The target is an ASCH domain-containing protein from Gammaproteobacteria.

Target sequence: MKALSIRQPWAWLIVNGFKGVENRSWHTKYRGPILVHAAKGLTRREYDEAYRFVEGIDPLLAGMIPSFEVILRGGIVGFTHIINSVDQATADPWFVGPKGFILSTSGVLPFTPLKGRLSFFETGLGLSPRNKSFVLVPEEEL

Starting minibinder sequence: DEDRVEELKEELFVLVKKNKADISSLRKILKDYSRDEVEEVVESFMDNIDFEKDPDWKKLYENMTEIYNE

The two are predicted to dock like this:
Amino acid sequence: MKALSIRQPWAWLIVNGFKGVENRSWHTKYRGPILVHAAKGLTRREYDEAYRFVEGIDPLLAGMIPSFEVILRGGIVGFTHIINSVDQATADPWFVGPKGFILSTSGVLPFTPLKGRLSFFETGLGLSPRNKSFVLVPEEEL
Amino acid sequence: DEDRVEELKEELFVLVKKNKADISSLRKILKDYSRDEVEEVVESFMDNIDFEKDPDWKKLYENMTEIYNE
């Protein structure tokens, strides 16, 4: 399954369904499910800037974000779906551009440590239904 | 910016064709570019090149990934 590496806390906001756009400088023709990889790199300054950005949109949501010390990094944290790639989404407060991937149908997954890669990358993992949720398994088991 | 992205494309293409896409050479080039700019160039190359099947382009991709995971 394809993954995209996204810095925290933006990855958390996406998989929890609060943020419906991923900002990039490039377009994609890909449409469909992706795993959300939480990038390993994050400084306290970057976290604090992101926190203030979220606070400007919804202060209660900002208070829900895991702290810098505990937010999960360097692995798969969930999934979403890319449904479009756009140059503008002026009605969406999460869009800063210059391009944006429009996302839908997000969900949280148990954390799976994984090295991130540039752009979309194949993980060799897929979603398997388990009880009332999903788990990641090697694609050869599906 | 388009000029920066096109310059990066040309630099990386030359390194691959000269078999010089090593970590040291890439680090010198990439220090002036953001991850998002580098991803834009990678996506442009992937339109026509299968990085998993071309050893020279695979080396470029793997070495750039290593730099950004440092």

Every structure and binding effect described here is computed rather than measured.

The starting binder is the first template, the best design so far, on which changes are made. E39R, E66G and Y68K replace its salt bridges to target R24 and K115 and a tyrosine lying against target L118. True or false: this design is predicted to bind less tightly than the template?

True, far less tightly, and no reliable bound structure emerges. An arginine facing target R24 could repel it, though the changes cannot be judged separately.

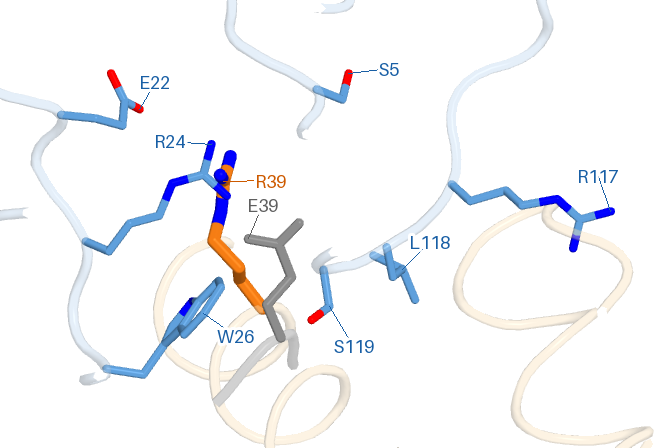
E39R overlaid on the earlier design's pose, with the old side chain gray, the new one orange and target residues, including R24, W26 and S119, blue. Only one of the repeated predictions is pictured each time, with dashes for its possible hydrogen bonds; the description keeps to bonds found in a majority of the models.

Binder E39, in helix 3, pairs with target R24, rests against W26, L118 and S119, and hydrogen-bonds to the S119 backbone. Might E39Q alone make a weaker binder?

Yes, a much weaker one in the prediction, with no dependable placement on the target. Glutamine keeps roughly the shape of glutamate but lacks its charge, which suggests that the salt bridge matters.

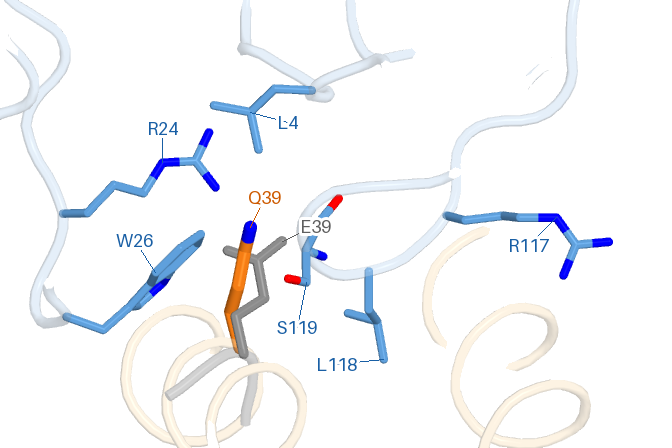
E39Q overlaid on the earlier design's pose, near target R24, W26 and S119.

In helix 3, binder R35 touches target L118 and the R117 backbone, binder D36 hydrogen-bonds to target S25 and W26, and binder E37 grazes S25. Is binding lower or higher after R35L, D36E and E37M?

Predicted binding is far lower, and the bound arrangement is uncertain. Leucine has no hydrogen-bonding side chain, and glutamate may be too long for the bonds aspartate makes.

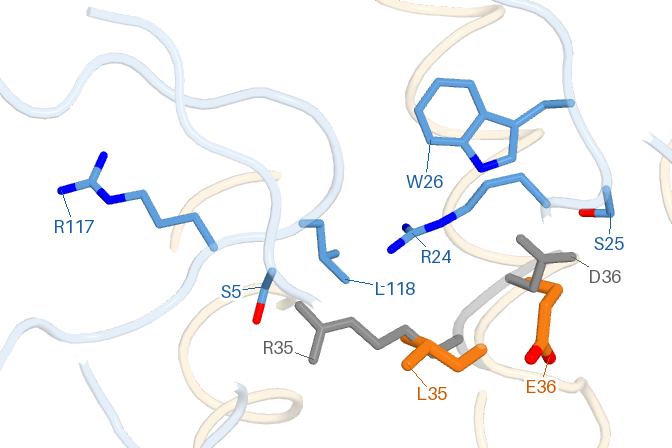
D36E and R35L with target S25, W26, R117 and L118.

V42F enlarges a helix 3 valine that only brushes target L118 and S119. True or false: this loosens binding?

True, it is predicted to bind less tightly, with no clear docking position. The ring may lack room, but no contacts are available to confirm that.

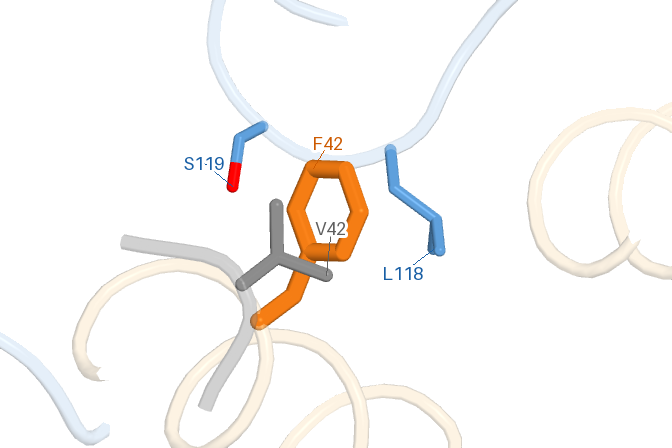
V42F beside target L118 and S119.

Binder E39 and E62 form salt bridges with target R24 and R117, while binder E40 hydrogen-bonds to target S25 and leans on W26. Would E39H, E40A and E62D together weaken the binder?

Yes, modelled binding is far weaker, and the complex is poorly defined. Given the E39Q result, losing the charge at position 39 could be explanation enough.

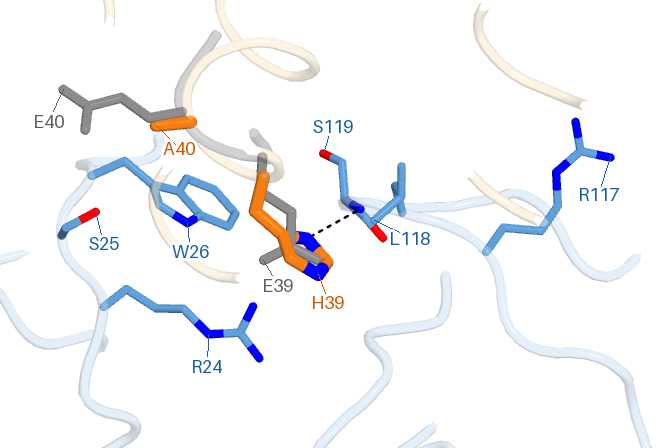
E39H and E40A with target R24, S25 and W26.

Binder T65, in helix 4, rests against target R117. Is binding lower or higher after T65N?

Far higher, by prediction, and this design becomes the template. N65 keeps the R117 contact and adds a hydrogen bond to the target's L118 backbone, probably because its amide reaches farther than threonine's hydroxyl. Elsewhere, binder V38 now meets L118 and binder E70 bonds to the target's K40 backbone, while binder E66 loses its salt bridge to target K115 and binder N69 its bond to target G116.

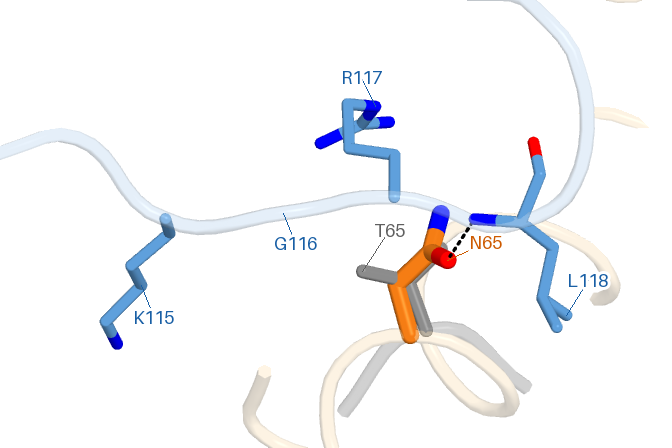
T65N beside target K115, G116, R117 and L118.

E39H, alone on the new template, replaces the glutamate paired with target R24. True or false: the variant binds less tightly?

True, by a large predicted margin, and it finds no convincing pose. Histidine is mostly neutral and presumably cannot stand in for an acid beside arginine.

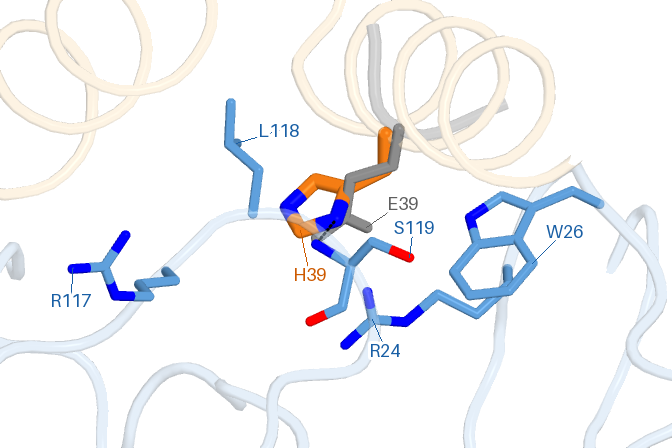
E39H with target R24, W26, L118 and S119.

In the template, binder E40 contacts target S25 and W26, binder M46 has no lasting target contact, and binder E62 now only skims target R117. Might E40A, M46Q and E62D make a weaker binder?

Not weaker but stronger, as computed, and all three changes join T65N in the template. A40 still touches W26, Q46 grazes target S119, and D62 forms a salt bridge with R117. Binder D36 also gains a hydrogen bond to W26. The salt bridge or reduced crowding near W26 may help, but no change can take individual credit.

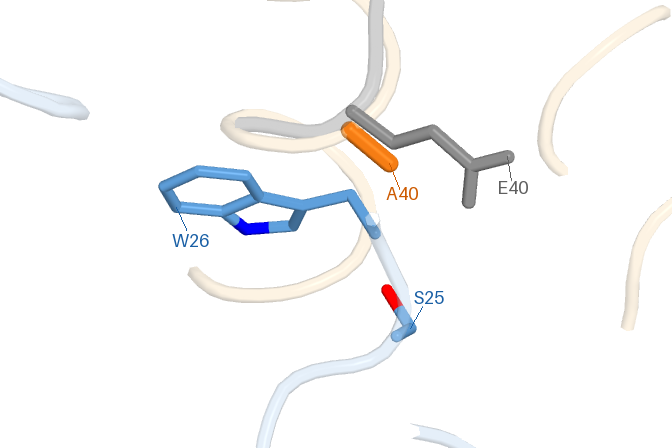
E40A beside target S25 and W26.

Binder S24, in helix 2, makes no steady contact, whereas binder E39 pairs with target R24 and binder E43 touches target W26 and bonds to S119. Is binding lower or higher after S24A, E39H and E43N?

Much lower in the prediction. N43 keeps a hydrogen bond to S119 and H39 bonds to its backbone, but the R24 salt bridge is gone. Binder R35 also loses its hold on target R117 and L118 and approaches the like-charged target R7. Hydrogen bonds apparently do not compensate for the poorer match of charges.

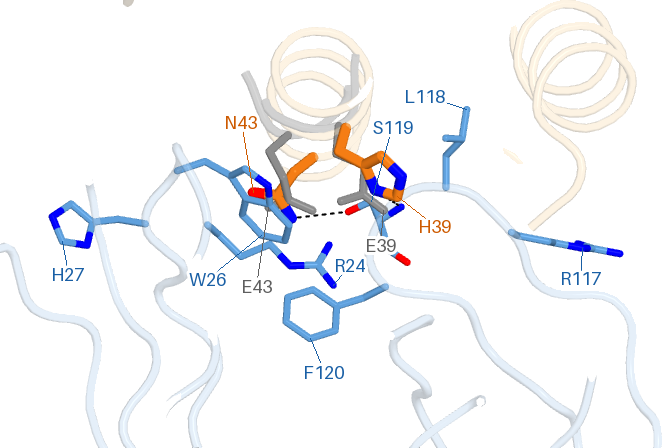
E39H and E43N with target R24, W26 and S119.

V38E, E43T and N69Q alter a valine against target L118, a glutamate against target W26 and S119, and a loop asparagine bonded to target K115. True or false: this design binds less tightly than the template?

True, its expected binding is far weaker. E38 hardly reaches L118, although T43 still bonds to S119 and Q69 bonds to the target's G116 backbone. Binder R35 loses its contacts with target R117 and L118. Placing a charge beside the nonpolar leucine is one plausible cost.

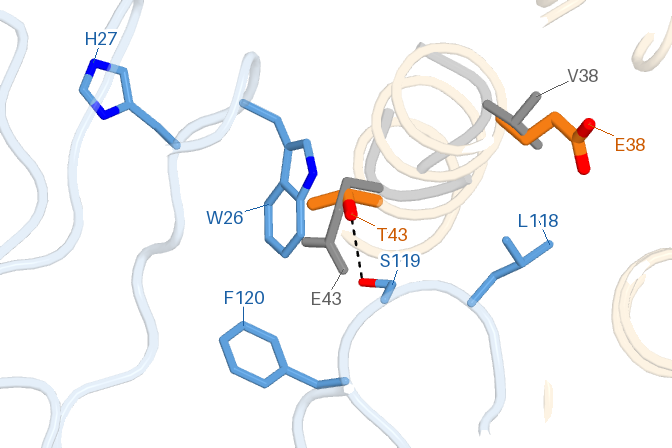
E43T and V38E with target W26, L118 and S119.

Binder E7, in helix 1, has no regular target partner, binder R35 holds target R117 and L118, and binder E39 pairs with target R24. Could E7A, R35V and E39H weaken the binder?

Yes, greatly, according to the computation. Neither A7 nor V35 keeps in touch with the target. H39 lies against target W26 and L118 and bonds to the S119 backbone, yet forms no salt bridge. That loss probably contributes, perhaps along with the missing arginine contacts.

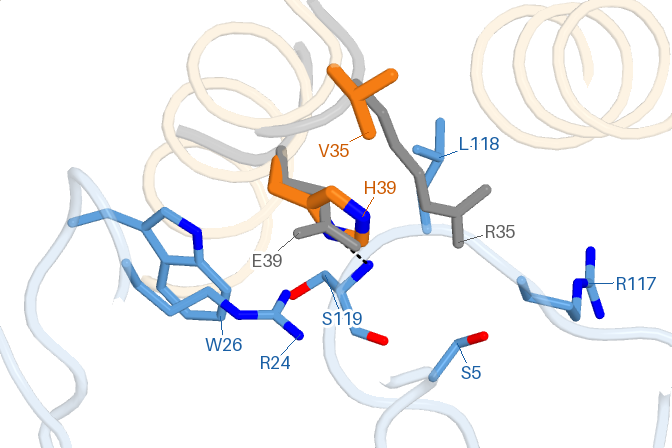
E39H and R35V with target R24, W26, R117 and L118.

The template now includes A40, Q46 and D62, and its E39 still pairs with target R24. Is binding lower or higher after E39H alone in this setting?

Far lower, as modelled, with no trustworthy bound structure. The changes carried forward do not seem to ease the need for an acid here.

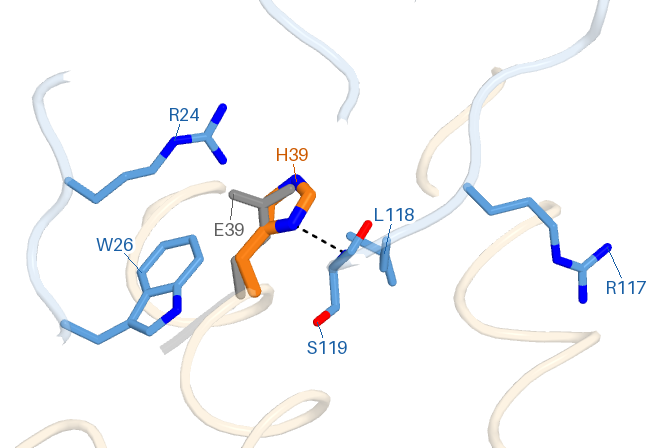
E39H among target R24, W26, R117, L118 and S119.

Binder N65 bonds to the backbone of target L118, and binder Y68 rests on that leucine. The binder's terminal E70 pairs with target R7 and bonds to the backbones of K40, G41 and G116. True or false: N65W, Y68F and E70V loosen binding?

True, predicted binding falls sharply, and the binder's position is unresolved. All three changes make the surface more hydrophobic, and the polar bonds at positions 65 and 70 are likely casualties. Tryptophan's bulk may add to the cost.

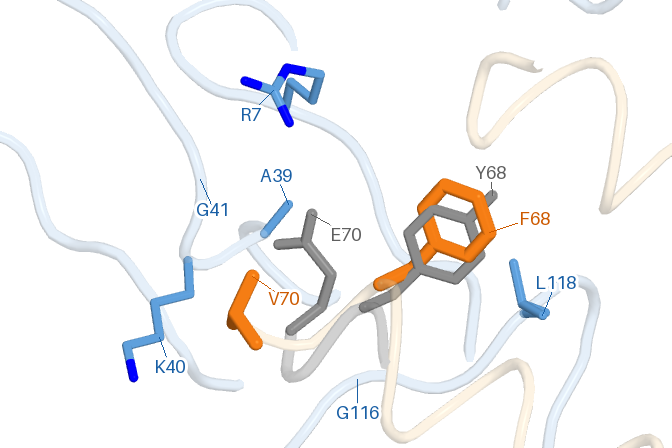
E70V and Y68F overlaid on the earlier design's pose, near target R7, K40, G41 and L118.

Binder D36 touches target R24 and bonds to S25 and W26, binder A40 sits against W26, and binder N69 bonds to target K115. Might D36S, A40E and N69D give a weaker binder?

Yes, a far weaker one is predicted, even though D69 gains a salt bridge with K115 and E40 bonds to S25. S36 keeps bonds to S25 but loses R24 and W26, and binder R35 releases the target's R117 backbone. Serine may be too small to do the aspartate's whole job, although its effect is not isolated.

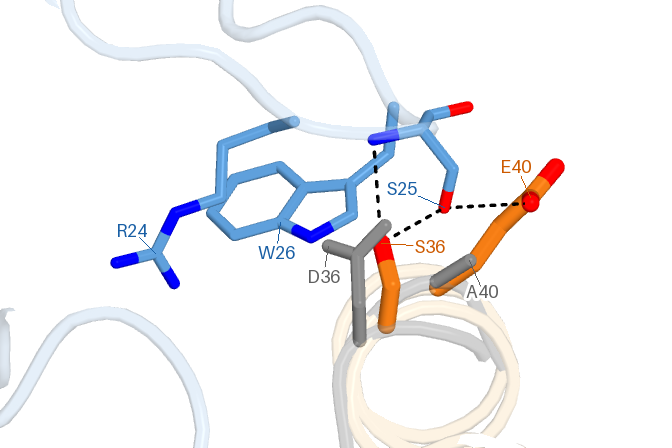
D36S and A40E with target R24, S25 and W26.

A40E, D62E and N65T restore starting residues where the template touches target W26, pairs with target R117 and bonds to the target's L118 backbone, respectively. Is binding lower or higher afterward?

Computed binding is much lower. E40 still meets W26, but E62 scarcely reaches R117, and T65 lies against target K115 with no bond to L118. Binder R35 and D36 lose contacts too. This supports the idea that D62 and N65 help secure the target's loop.

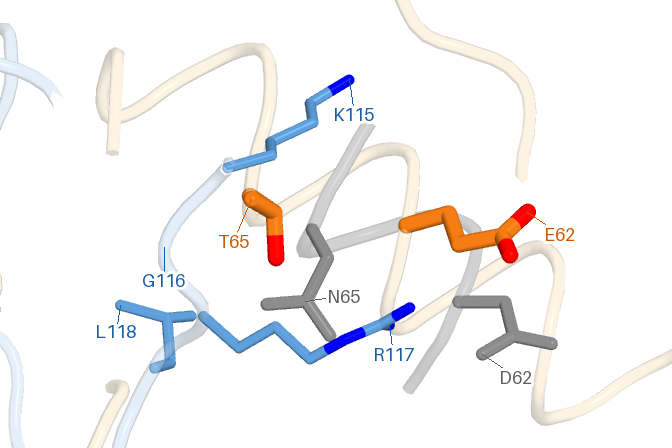
N65T and D62E with target K115, R117 and L118.

V38I, E39N and F45L change three helix 3 residues: the first touches target L118, the second pairs with target R24, and the third has no persistent target contact. True or false: the design binds less tightly?

True, far less tightly in the prediction, and the binder shifts on the target. I38 still touches L118 and N39 bonds to the target's S119 backbone, but the salt bridge disappears. As with other replacements of E39, the missing charge is a likely cause.

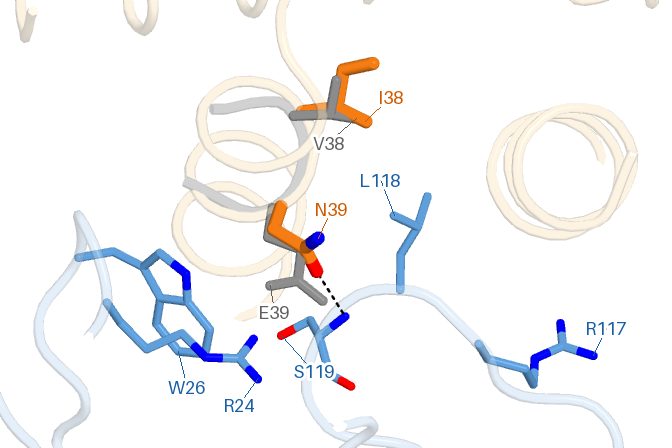
E39N and V38I with target R24, L118 and S119.

Binder E2 makes no stable target contact, binder E39 pairs with target R24, and binder N65 bonds to the target's L118 backbone. Would E2G, E39V and N65F make the binder weaker?

Yes, much weaker by computation, with no credible complex. Valine cannot form the salt bridge and phenylalanine's side chain cannot form the hydrogen bond, so both losses may count.

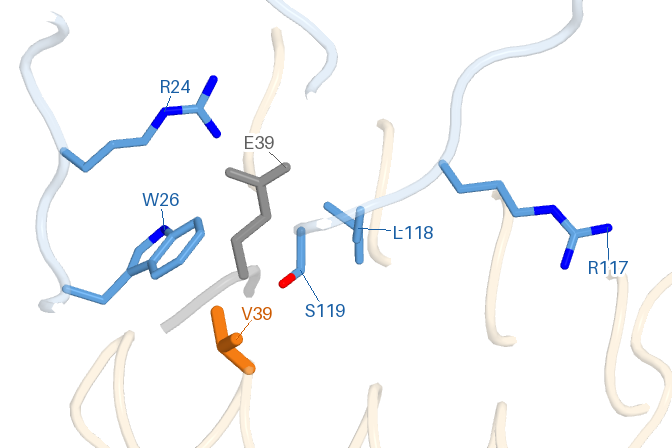
E39V with target R24, W26 and S119.

N69, in the binder's terminal loop, hydrogen-bonds to target K115. Is binding lower or higher after N69H?

Lower, as predicted. H69 makes no sustained contact with the target, suggesting that its ring cannot take the place of the amide beside the lysine.

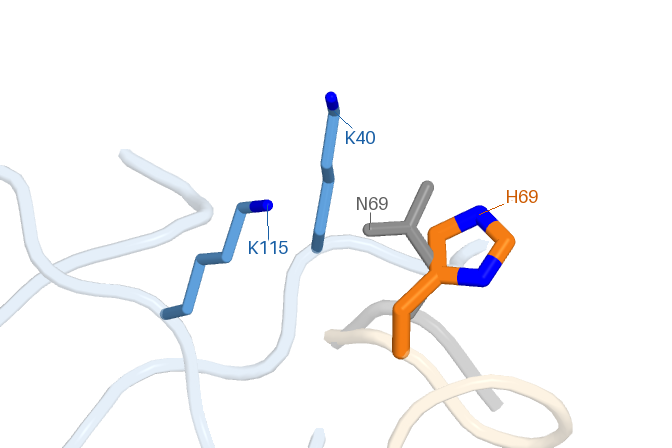
N69H near target K40 and K115.

The best design overall carries E40A, M46Q, E62D and T65N. It is predicted to bind far better than the starting binder, with a confidently modelled interface.

Final sequence: DEDRVEELKEELFVLVKKNKADISSLRKILKDYSRDEVEAVVESFQDNIDFEKDPDWKKLYDNMNEIYNE

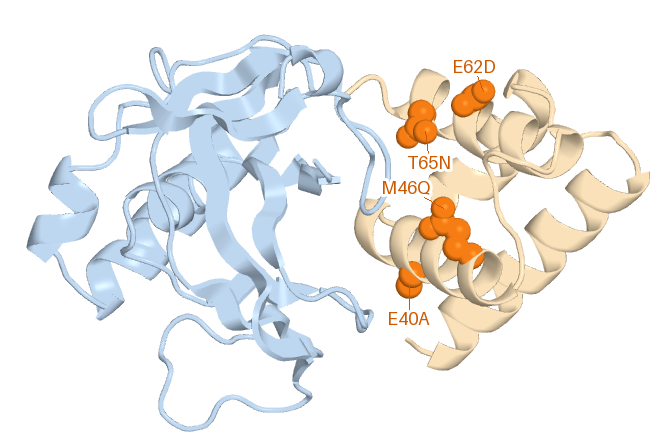
The final complex, with the target pale blue, the binder pale orange and the side chains that differ from the start as orange spheres.

What does this target want from a binder?

The predictions favor acids facing its arginines, above all glutamate at binder position 39 opposite target R24. Every design that replaces it fares far worse, even with the similarly shaped glutamine. Binder D62 and E70 pair with target R117 and R7, though neither is tested alone.

They also favor polar side chains that reach the target's loops. The clearest case is binder N65, bonding to the target's L118 backbone. Binder R35 bonds to the backbone of target R117, binder D36 to target S25 and W26, binder E43 to target S119, and binder N69 to target K115. Binder V38, Y61, M64 and Y68 give target L118 nonpolar surroundings, and a small alanine at binder position 40 is enough beside target W26.

The predictions argue against neutral or positive residues at binder position 39, phenylalanine at 42 and histidine at 69. With less certainty, because the changes come in groups, they also discourage a charge at 38, aromatic rings at 65, nonpolar residues at 35 or 70, and a longer or shorter side chain at 36.